A tyrosine on a helix, ringed by side chains from the binder's CDR1, CDR2 and framework, is the landmark of this site on an amidohydrolase from Actinomycetota. The binder is a nanobody. Every structure and binding effect described here is computed, not measured.

Target sequence: MAGIHDVNVIDLVTHFPESGEYALIMIETRPWTDSPEQLFQLREKINNYAMFAMDEGMIRAYPQAAGKPLCIRLDCPNPPSTQVAGLIEHARQYLADYKIRFVVNVLG

Starting nanobody: QLQLVESGGGLVQAGGSMRLSCAASGSISNYIMGWHRQAPGKQRELVAAISGGATDYDDSVKGRFTISRDNTKNTVYLQMNSLKVEDTAVYYCARRGGVDRGDDYWGQGTQVTVSS

Co-folded model of the target and the binder:
Amino acid sequence: MAGIHDVNVIDLVTHFPESGEYALIMIETRPWTDSPEQLFQLREKINNYAMFAMDEGMIRAYPQAAGKPLCIRLDCPNPPSTQVAGLIEHARQYLADYKIRFVVNVLG
Amino acid sequence: QLQLVESGGGLVQAGGSMRLSCAASGSISNYIMGWHRQAPGKQRELVAAISGGATDYDDSVKGRFTISRDNTKNTVYLQMNSLKVEDTAVYYCARRGGVDRGDDYWGQGTQVTVSS
Repeated sequence: MAGIHDVNVIDLVTHFPESGEYALIMIETRPWTDSPEQLFQLREKINNYAMFAMDEGMIRAYPQAAGKPLCIRLDCPNPPSTQVAGLIEHARQYLADYKIRFVVNVLG
Repeated sequence: QLQLVESGGGLVQAGGSMRLSCAASGSISNYIMGWHRQAPGKQRELVAAISGGATDYDDSVKGRFTISRDNTKNTVYLQMNSLKVEDTAVYYCARRGGVDRGDDYWGQGTQVTVSS
């Protein structure tokens, strides 16, 4: 099942025809609690997504994504806490070197 | 504890070519590896990155520079062609630790000087 708790899984890959972007989407259904476990899972999920985005396996699985802009999107039920927002900002700074956007989408 | 050692820099005329090497004392295969450069009075900037087989380049070097790696030698290369005076900088190899996951490792740098 999709979710941040399963750090080794890419939850969803989709293409946005309007922007031309491919999005690697991670899904969090649990509310943000700042538990050490949830923060660890988020950090590992982000890092695994970054590595997948840069890996030849990504292009092998989605050859139509070659040369297209990429983003990583976090879908979550409520706005990130201060600690989660801090981790997300570090992710944005890291990924910016590689022209990968990190977008937060609050569903609720 | 990881050491990265750059080599291959030096003086070259504009239009020339040069190949930089970065030997790592440990595994590079699960990391994003990069070449960065810093010209006098400027901030360090990313030049090229490689992860697995995928590569990314700064716009100023696309078509002229090629990053590659040899996993059996734990070595990353930067082939630099059609060099310009503006490419003059100290070039650093880096192994990036990722997001809040540990330290970045940087080499000592190698000077590349392009003369007209």

That tyrosine is target Tyr98. Numbering runs sequentially along each chain, without an antibody scheme. Each step edits the incumbent, the best nanobody so far, and is judged against it; edits carry forward only when they make a new incumbent.

What follows from Asp56Val in CDR2, where the aspartate only grazes target Asp97 and Tyr98?

Prediction: The variant is a far better predicted binder and becomes the incumbent. Val56 rests against target Met54, Tyr98 and Lys99. A small hydrophobic group probably suits this largely nonpolar patch better than a carboxylate beside another acid.

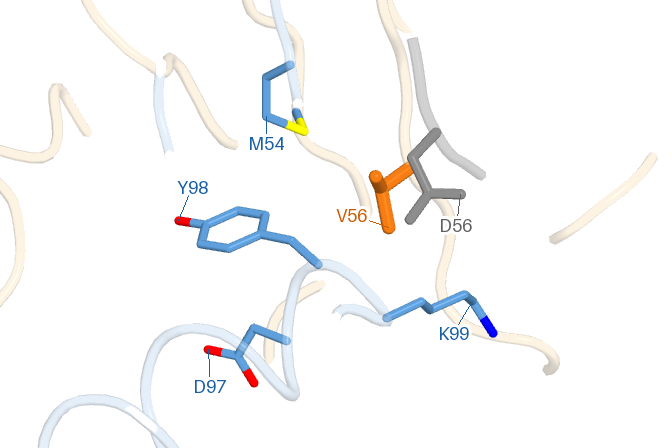
Asp56Val, with the old side chain gray, the new one orange, and target Met54, Asp97, Tyr98 and Lys99 blue. Dashes in these pictures mark polar contacts in a single prediction; the text goes by what most predictions agree on, which may be fewer bonds.

In CDR2, Ser51 touches target Met54, while Gly52 skims target Met54 and Asp55. How do Ser51Gln and Gly52Arg fare together?

Prediction: The pair is superior by the score and is kept. Gln51 reaches both target Met51 and Met54, and Arg52 forms a salt bridge with target Asp55. Either the wider packing or the charge pairing could be responsible.

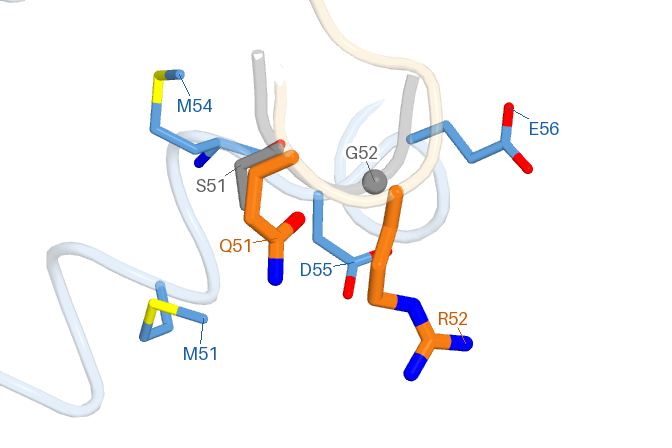
Ser51Gln and Gly52Arg beside target Met51, Met54, Asp55 and Glu56.

Ile32 in CDR1 nestles among target Met51, Met54 and Tyr98. What does Ile32Pro do?

Prediction: It gives a far poorer predicted binder, with no reliable placement on the target. Proline may both shrink the hydrophobic contact and distort the loop.

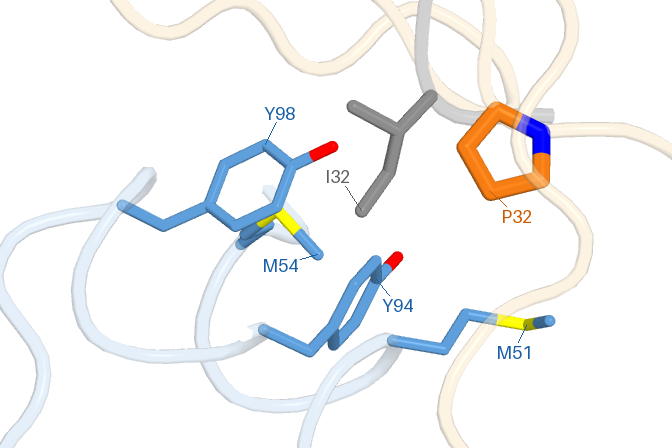
Ile32Pro with target Met51, Met54, Tyr94 and Tyr98.

CDR2's Ala54 contacts target Met54, and Val56 contacts target Met54 and Tyr98. What about Ala54Tyr with Val56Tyr?

Prediction: This design is inferior by the score. Tyr54 still meets target Met54, but Tyr56 only brushes target Asp97 and Lys99, and binder Tyr57 and Asp59 lose their bonds to that lysine. One or both rings may be too bulky.

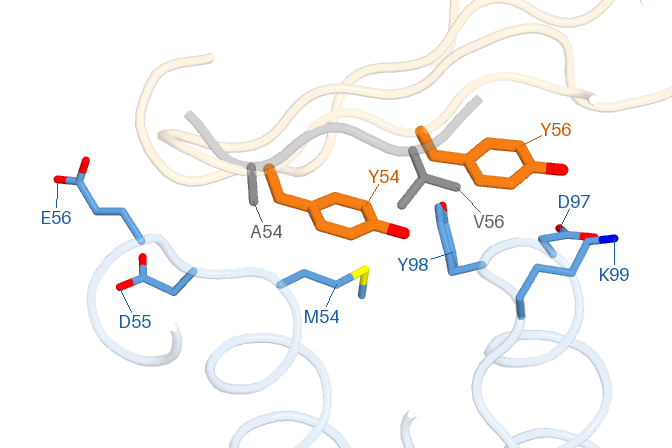
Ala54Tyr and Val56Tyr near target Met54, Asp97, Tyr98 and Lys99.

Gln51 lies against target Met51 and Met54; Val99 in CDR3 touches target His90, Ala91 and Tyr94, with a backbone hydrogen bond to target Asn47. What comes of Gln51Arg plus Val99Ile?

Prediction: A far better predicted binder results, and both edits join the incumbent. Arg51 keeps the packing, hydrogen-bonds to the backbones of both methionines and pairs with target Asp55. Ile99 retains valine's contacts and adds packing against target Asn47, while binder Gly97 gains a backbone hydrogen bond to target Tyr94. Both edits plausibly improve the fit, but their shares cannot be separated.

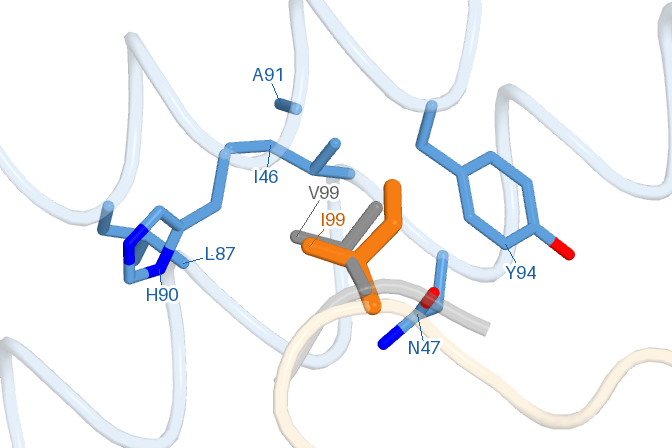
Val99Ile among target Asn47, His90, Ala91 and Tyr94.

Gly97 now bonds to target Tyr94, and Ile99 sits against target Asn47, His90, Ala91 and Tyr94. How does CDR3 take Gly97Leu with Ile99Lys?

Prediction: The variant is far inferior by the score and cannot be placed with confidence. Crowding at position 97 or burial of a charge at 99 could account for it.

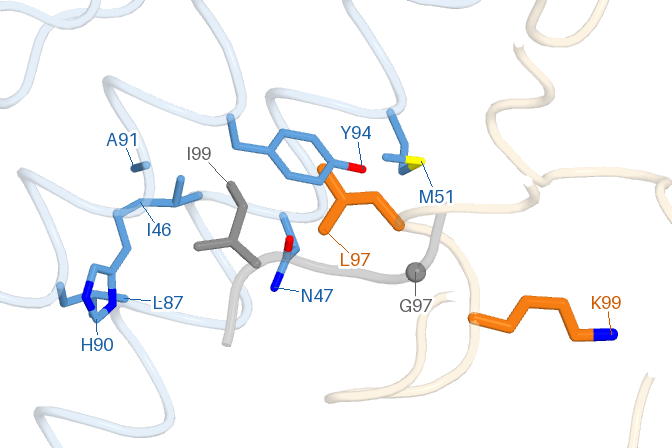
Gly97Leu and Ile99Lys, laid onto the earlier pose, with target Asn47, His90, Ala91 and Tyr94.

Arg96 in CDR3 leans on target Tyr94, forms a salt bridge with target Asp97 and hydrogen-bonds to target Tyr98. What is the effect of Arg96His?

Prediction: The nanobody becomes a much poorer predicted binder, and its pose is uncertain. Histidine, shorter and mostly neutral, probably cannot replace the salt bridge.

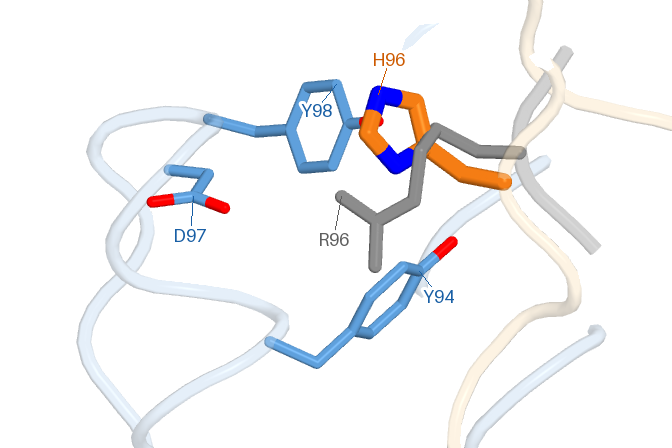
Arg96His beside target Tyr94, Asp97 and Tyr98.

What if that same arginine undergoes Arg96Tyr, together with Gly98Lys at a CDR3 glycine that scarcely reaches target Asn47 and Tyr94?

Prediction: By the score, this pair is far inferior. No dependable complex emerges. Losing arginine's charge is a plausible cause, though the lysine may also disturb the loop.

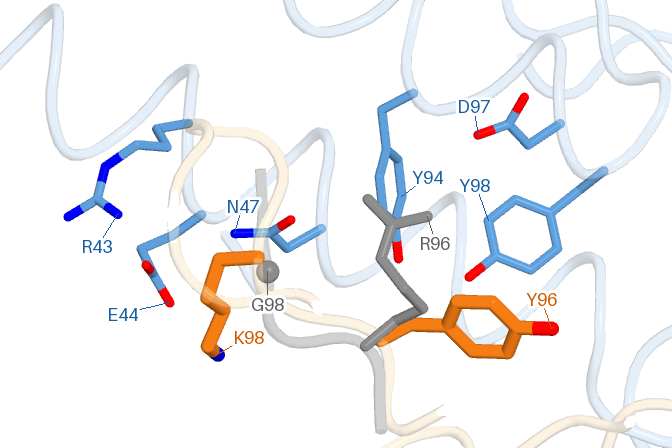
Arg96Tyr and Gly98Lys near target Asn47, Tyr94, Asp97 and Tyr98.

CDR2's Arg52 lies along target Asp55, pairs with its charge and shares a backbone hydrogen bond with target Glu56. How does Arg52Tyr compare?

Prediction: It is a far poorer predicted binder, lacking a trustworthy pose. This acidic loop of the target presumably prefers a cation to a neutral ring.

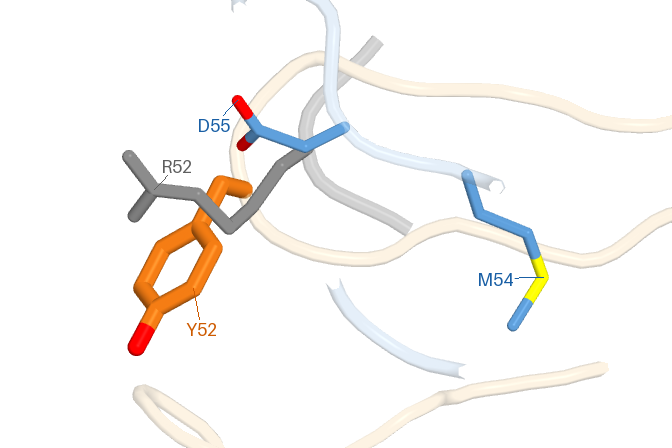
Arg52Tyr with target Met54 and Asp55.

Asp100 in CDR3 touches and hydrogen-bonds to target His90. Where does Asp100Val leave the design?

Prediction: It ends up far inferior by the score. Val100 meets target Arg43 instead, and binder Arg51, Tyr57 and Gly97 each lose a hydrogen bond. Valine's side chain cannot bond to the histidine, which may let the nanobody shift.

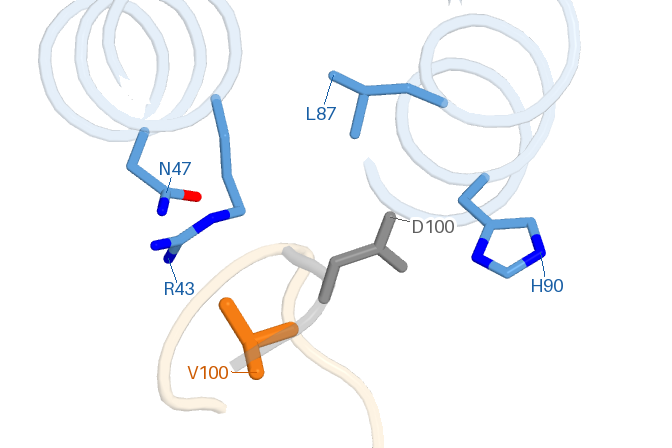
Asp100Val amid target Arg43, Asn47, Leu87 and His90.

CDR3's Arg101 pairs with target Glu44 and touches target Asn47, but sits near the like charge of target Arg43. What does Arg101Trp bring?

Prediction: The result is a much poorer predicted binder. Trp101 settles against target His90, which binder Ile99 and Asp100 no longer contact. The lost salt bridge and displaced neighbors likely outweigh any relief from repulsion.

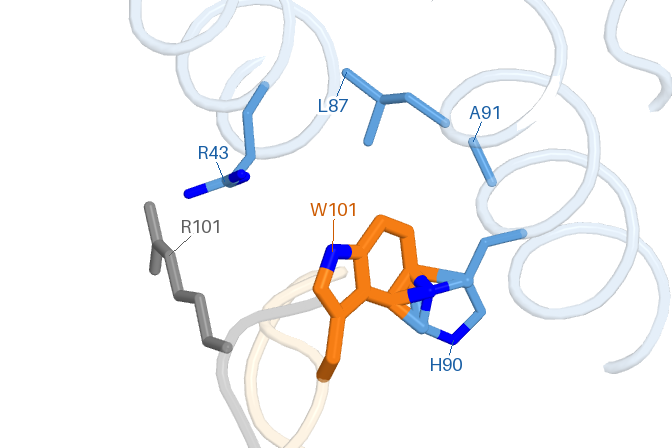
Arg101Trp, with the old binder laid onto the new pose, near target Arg43, Leu87, His90 and Ala91.

In the incumbent, Ile32 contacts target Met51, Met54, Tyr94 and Tyr98. How does the isomeric edit Ile32Leu fare?

Prediction: Leucine is far inferior by the score. It keeps only target Met54 and Tyr98, and neighboring CDR2 loses contacts too. As with proline, side-chain shape seems to matter beyond hydrophobicity.

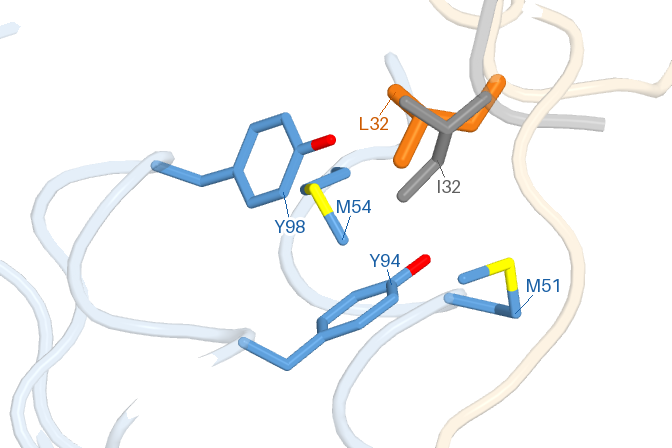
Ile32Leu among target Met51, Met54, Tyr94 and Tyr98.

In CDR2, Gly53 grazes target Glu56, and the backbone of Tyr57 bonds to target Lys99. What happens with Gly53Ser and Tyr57Ile?

Prediction: Together they make a far poorer predicted binder. Both positions keep their contacts, which therefore explain little. Binder Arg51 and Arg52 lose hydrogen bonds to the target backbone, suggesting that one edit or both reshape the loop.

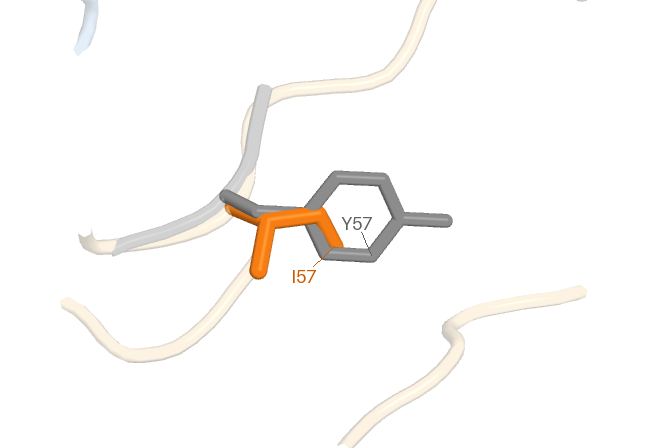
Tyr57Ile, with no target residue near enough to draw.

Arg51 touches target Met51 and Met54, bonds to their backbones and pairs with target Asp55. What does Arg51Lys change?

Prediction: The design is far inferior by the score. Lys51 preserves the packing and salt bridge but not the backbone bonds, and other CDR2 contacts fall away. Arginine's branched set of hydrogen-bond donors apparently offers more than charge alone.

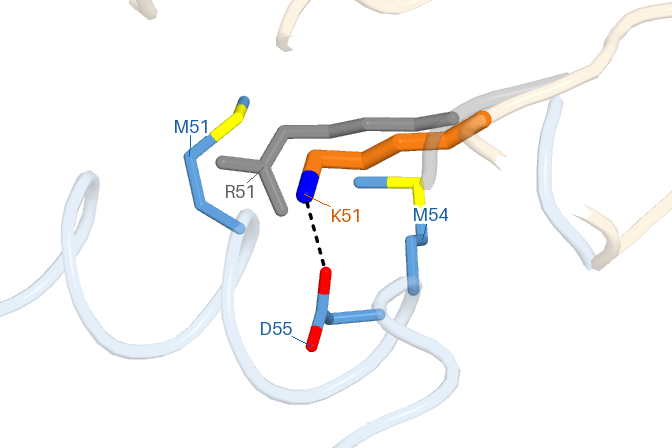
Arg51Lys beside target Met51, Met54 and Asp55.

What is the outcome of Gly97Trp, at the CDR3 glycine whose backbone bonds to target Tyr94?

Prediction: Tryptophan yields a much poorer predicted binder. It reaches target Met51, and the bond to target Tyr94 passes to binder Gly98, while binder Asp100 lets go of target His90. The bulk probably forces CDR3 into a less favorable arrangement.

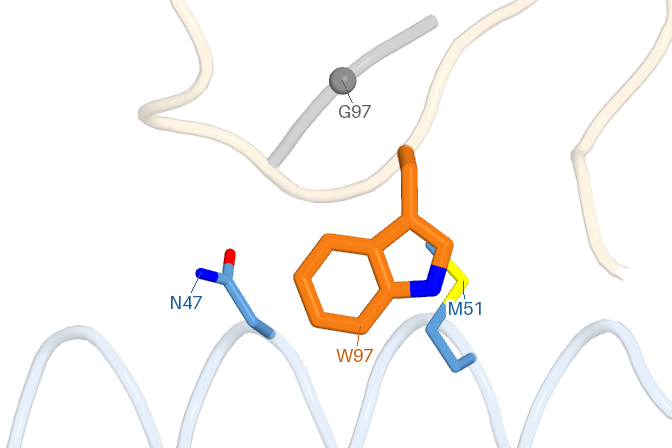
Gly97Trp near target Asn47 and Met51.

Arg51 engages target Met51, Met54 and Asp55, and Arg96 engages target Tyr94, Asp97 and Tyr98. How do Arg51Gly and Arg96His fare in combination?

Prediction: The variant is inferior by the score, so the incumbent stands. Gly51 hardly reaches target Met54, while His96 touches and hydrogen-bonds to target Tyr98. Both salt bridges are gone, a likely cost, but the contacts do not explain why the drop is smaller than for Arg96His alone.

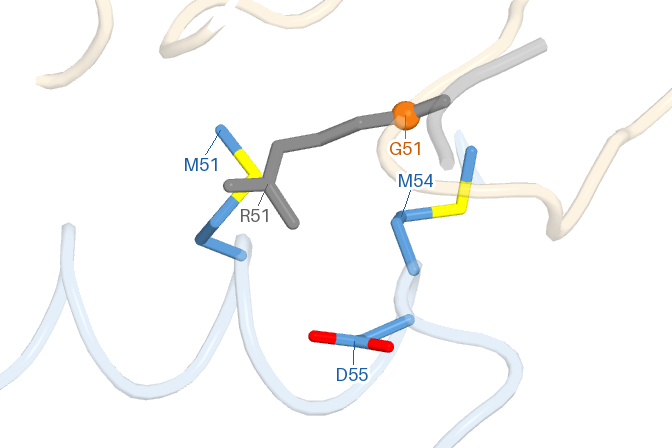
Arg51Gly with target Met51, Met54 and Asp55.

The best design overall comes from the fifth step. It carries Ser51Arg, Gly52Arg, Asp56Val and Val99Ile, and is a far better predicted binder than the start.

Final nanobody: QLQLVESGGGLVQAGGSMRLSCAASGSISNYIMGWHRQAPGKQRELVAAIRRGATVYDDSVKGRFTISRDNTKNTVYLQMNSLKVEDTAVYYCARRGGIDRGDDYWGQGTQVTVSS

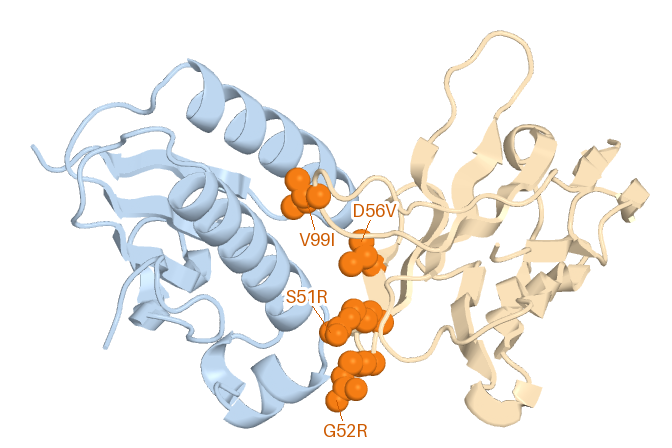
The final complex, with the target pale blue, the binder pale orange and side chains that differ from the start as orange spheres.

The predictions favor a closely fitted hydrophobic center: binder Ile32 against target Met51, Met54, Tyr94 and Tyr98, Val56 beside target Met54 and Tyr98, and Ile99 against target His90, Ala91 and Tyr94. Of the retained edits, only Asp56Val shows its benefit in a step of its own.

Around that center, they favor arginines facing acids: binder 51 and 52 at target Asp55, binder 96 at target Asp97, and binder 101 at target Glu44. Binder Arg51 also bonds to the target backbone, and binder Asp100 supplies a polar partner for target His90.

They disfavor replacing those polar residues, adding bulk at binder Gly97 and, on the evidence of paired edits only, putting aromatic rings at binder 54 and 56 or altering binder Gly53 and Tyr57. Even conservative edits, such as Ile32Leu and Arg51Lys, carry a large predicted cost.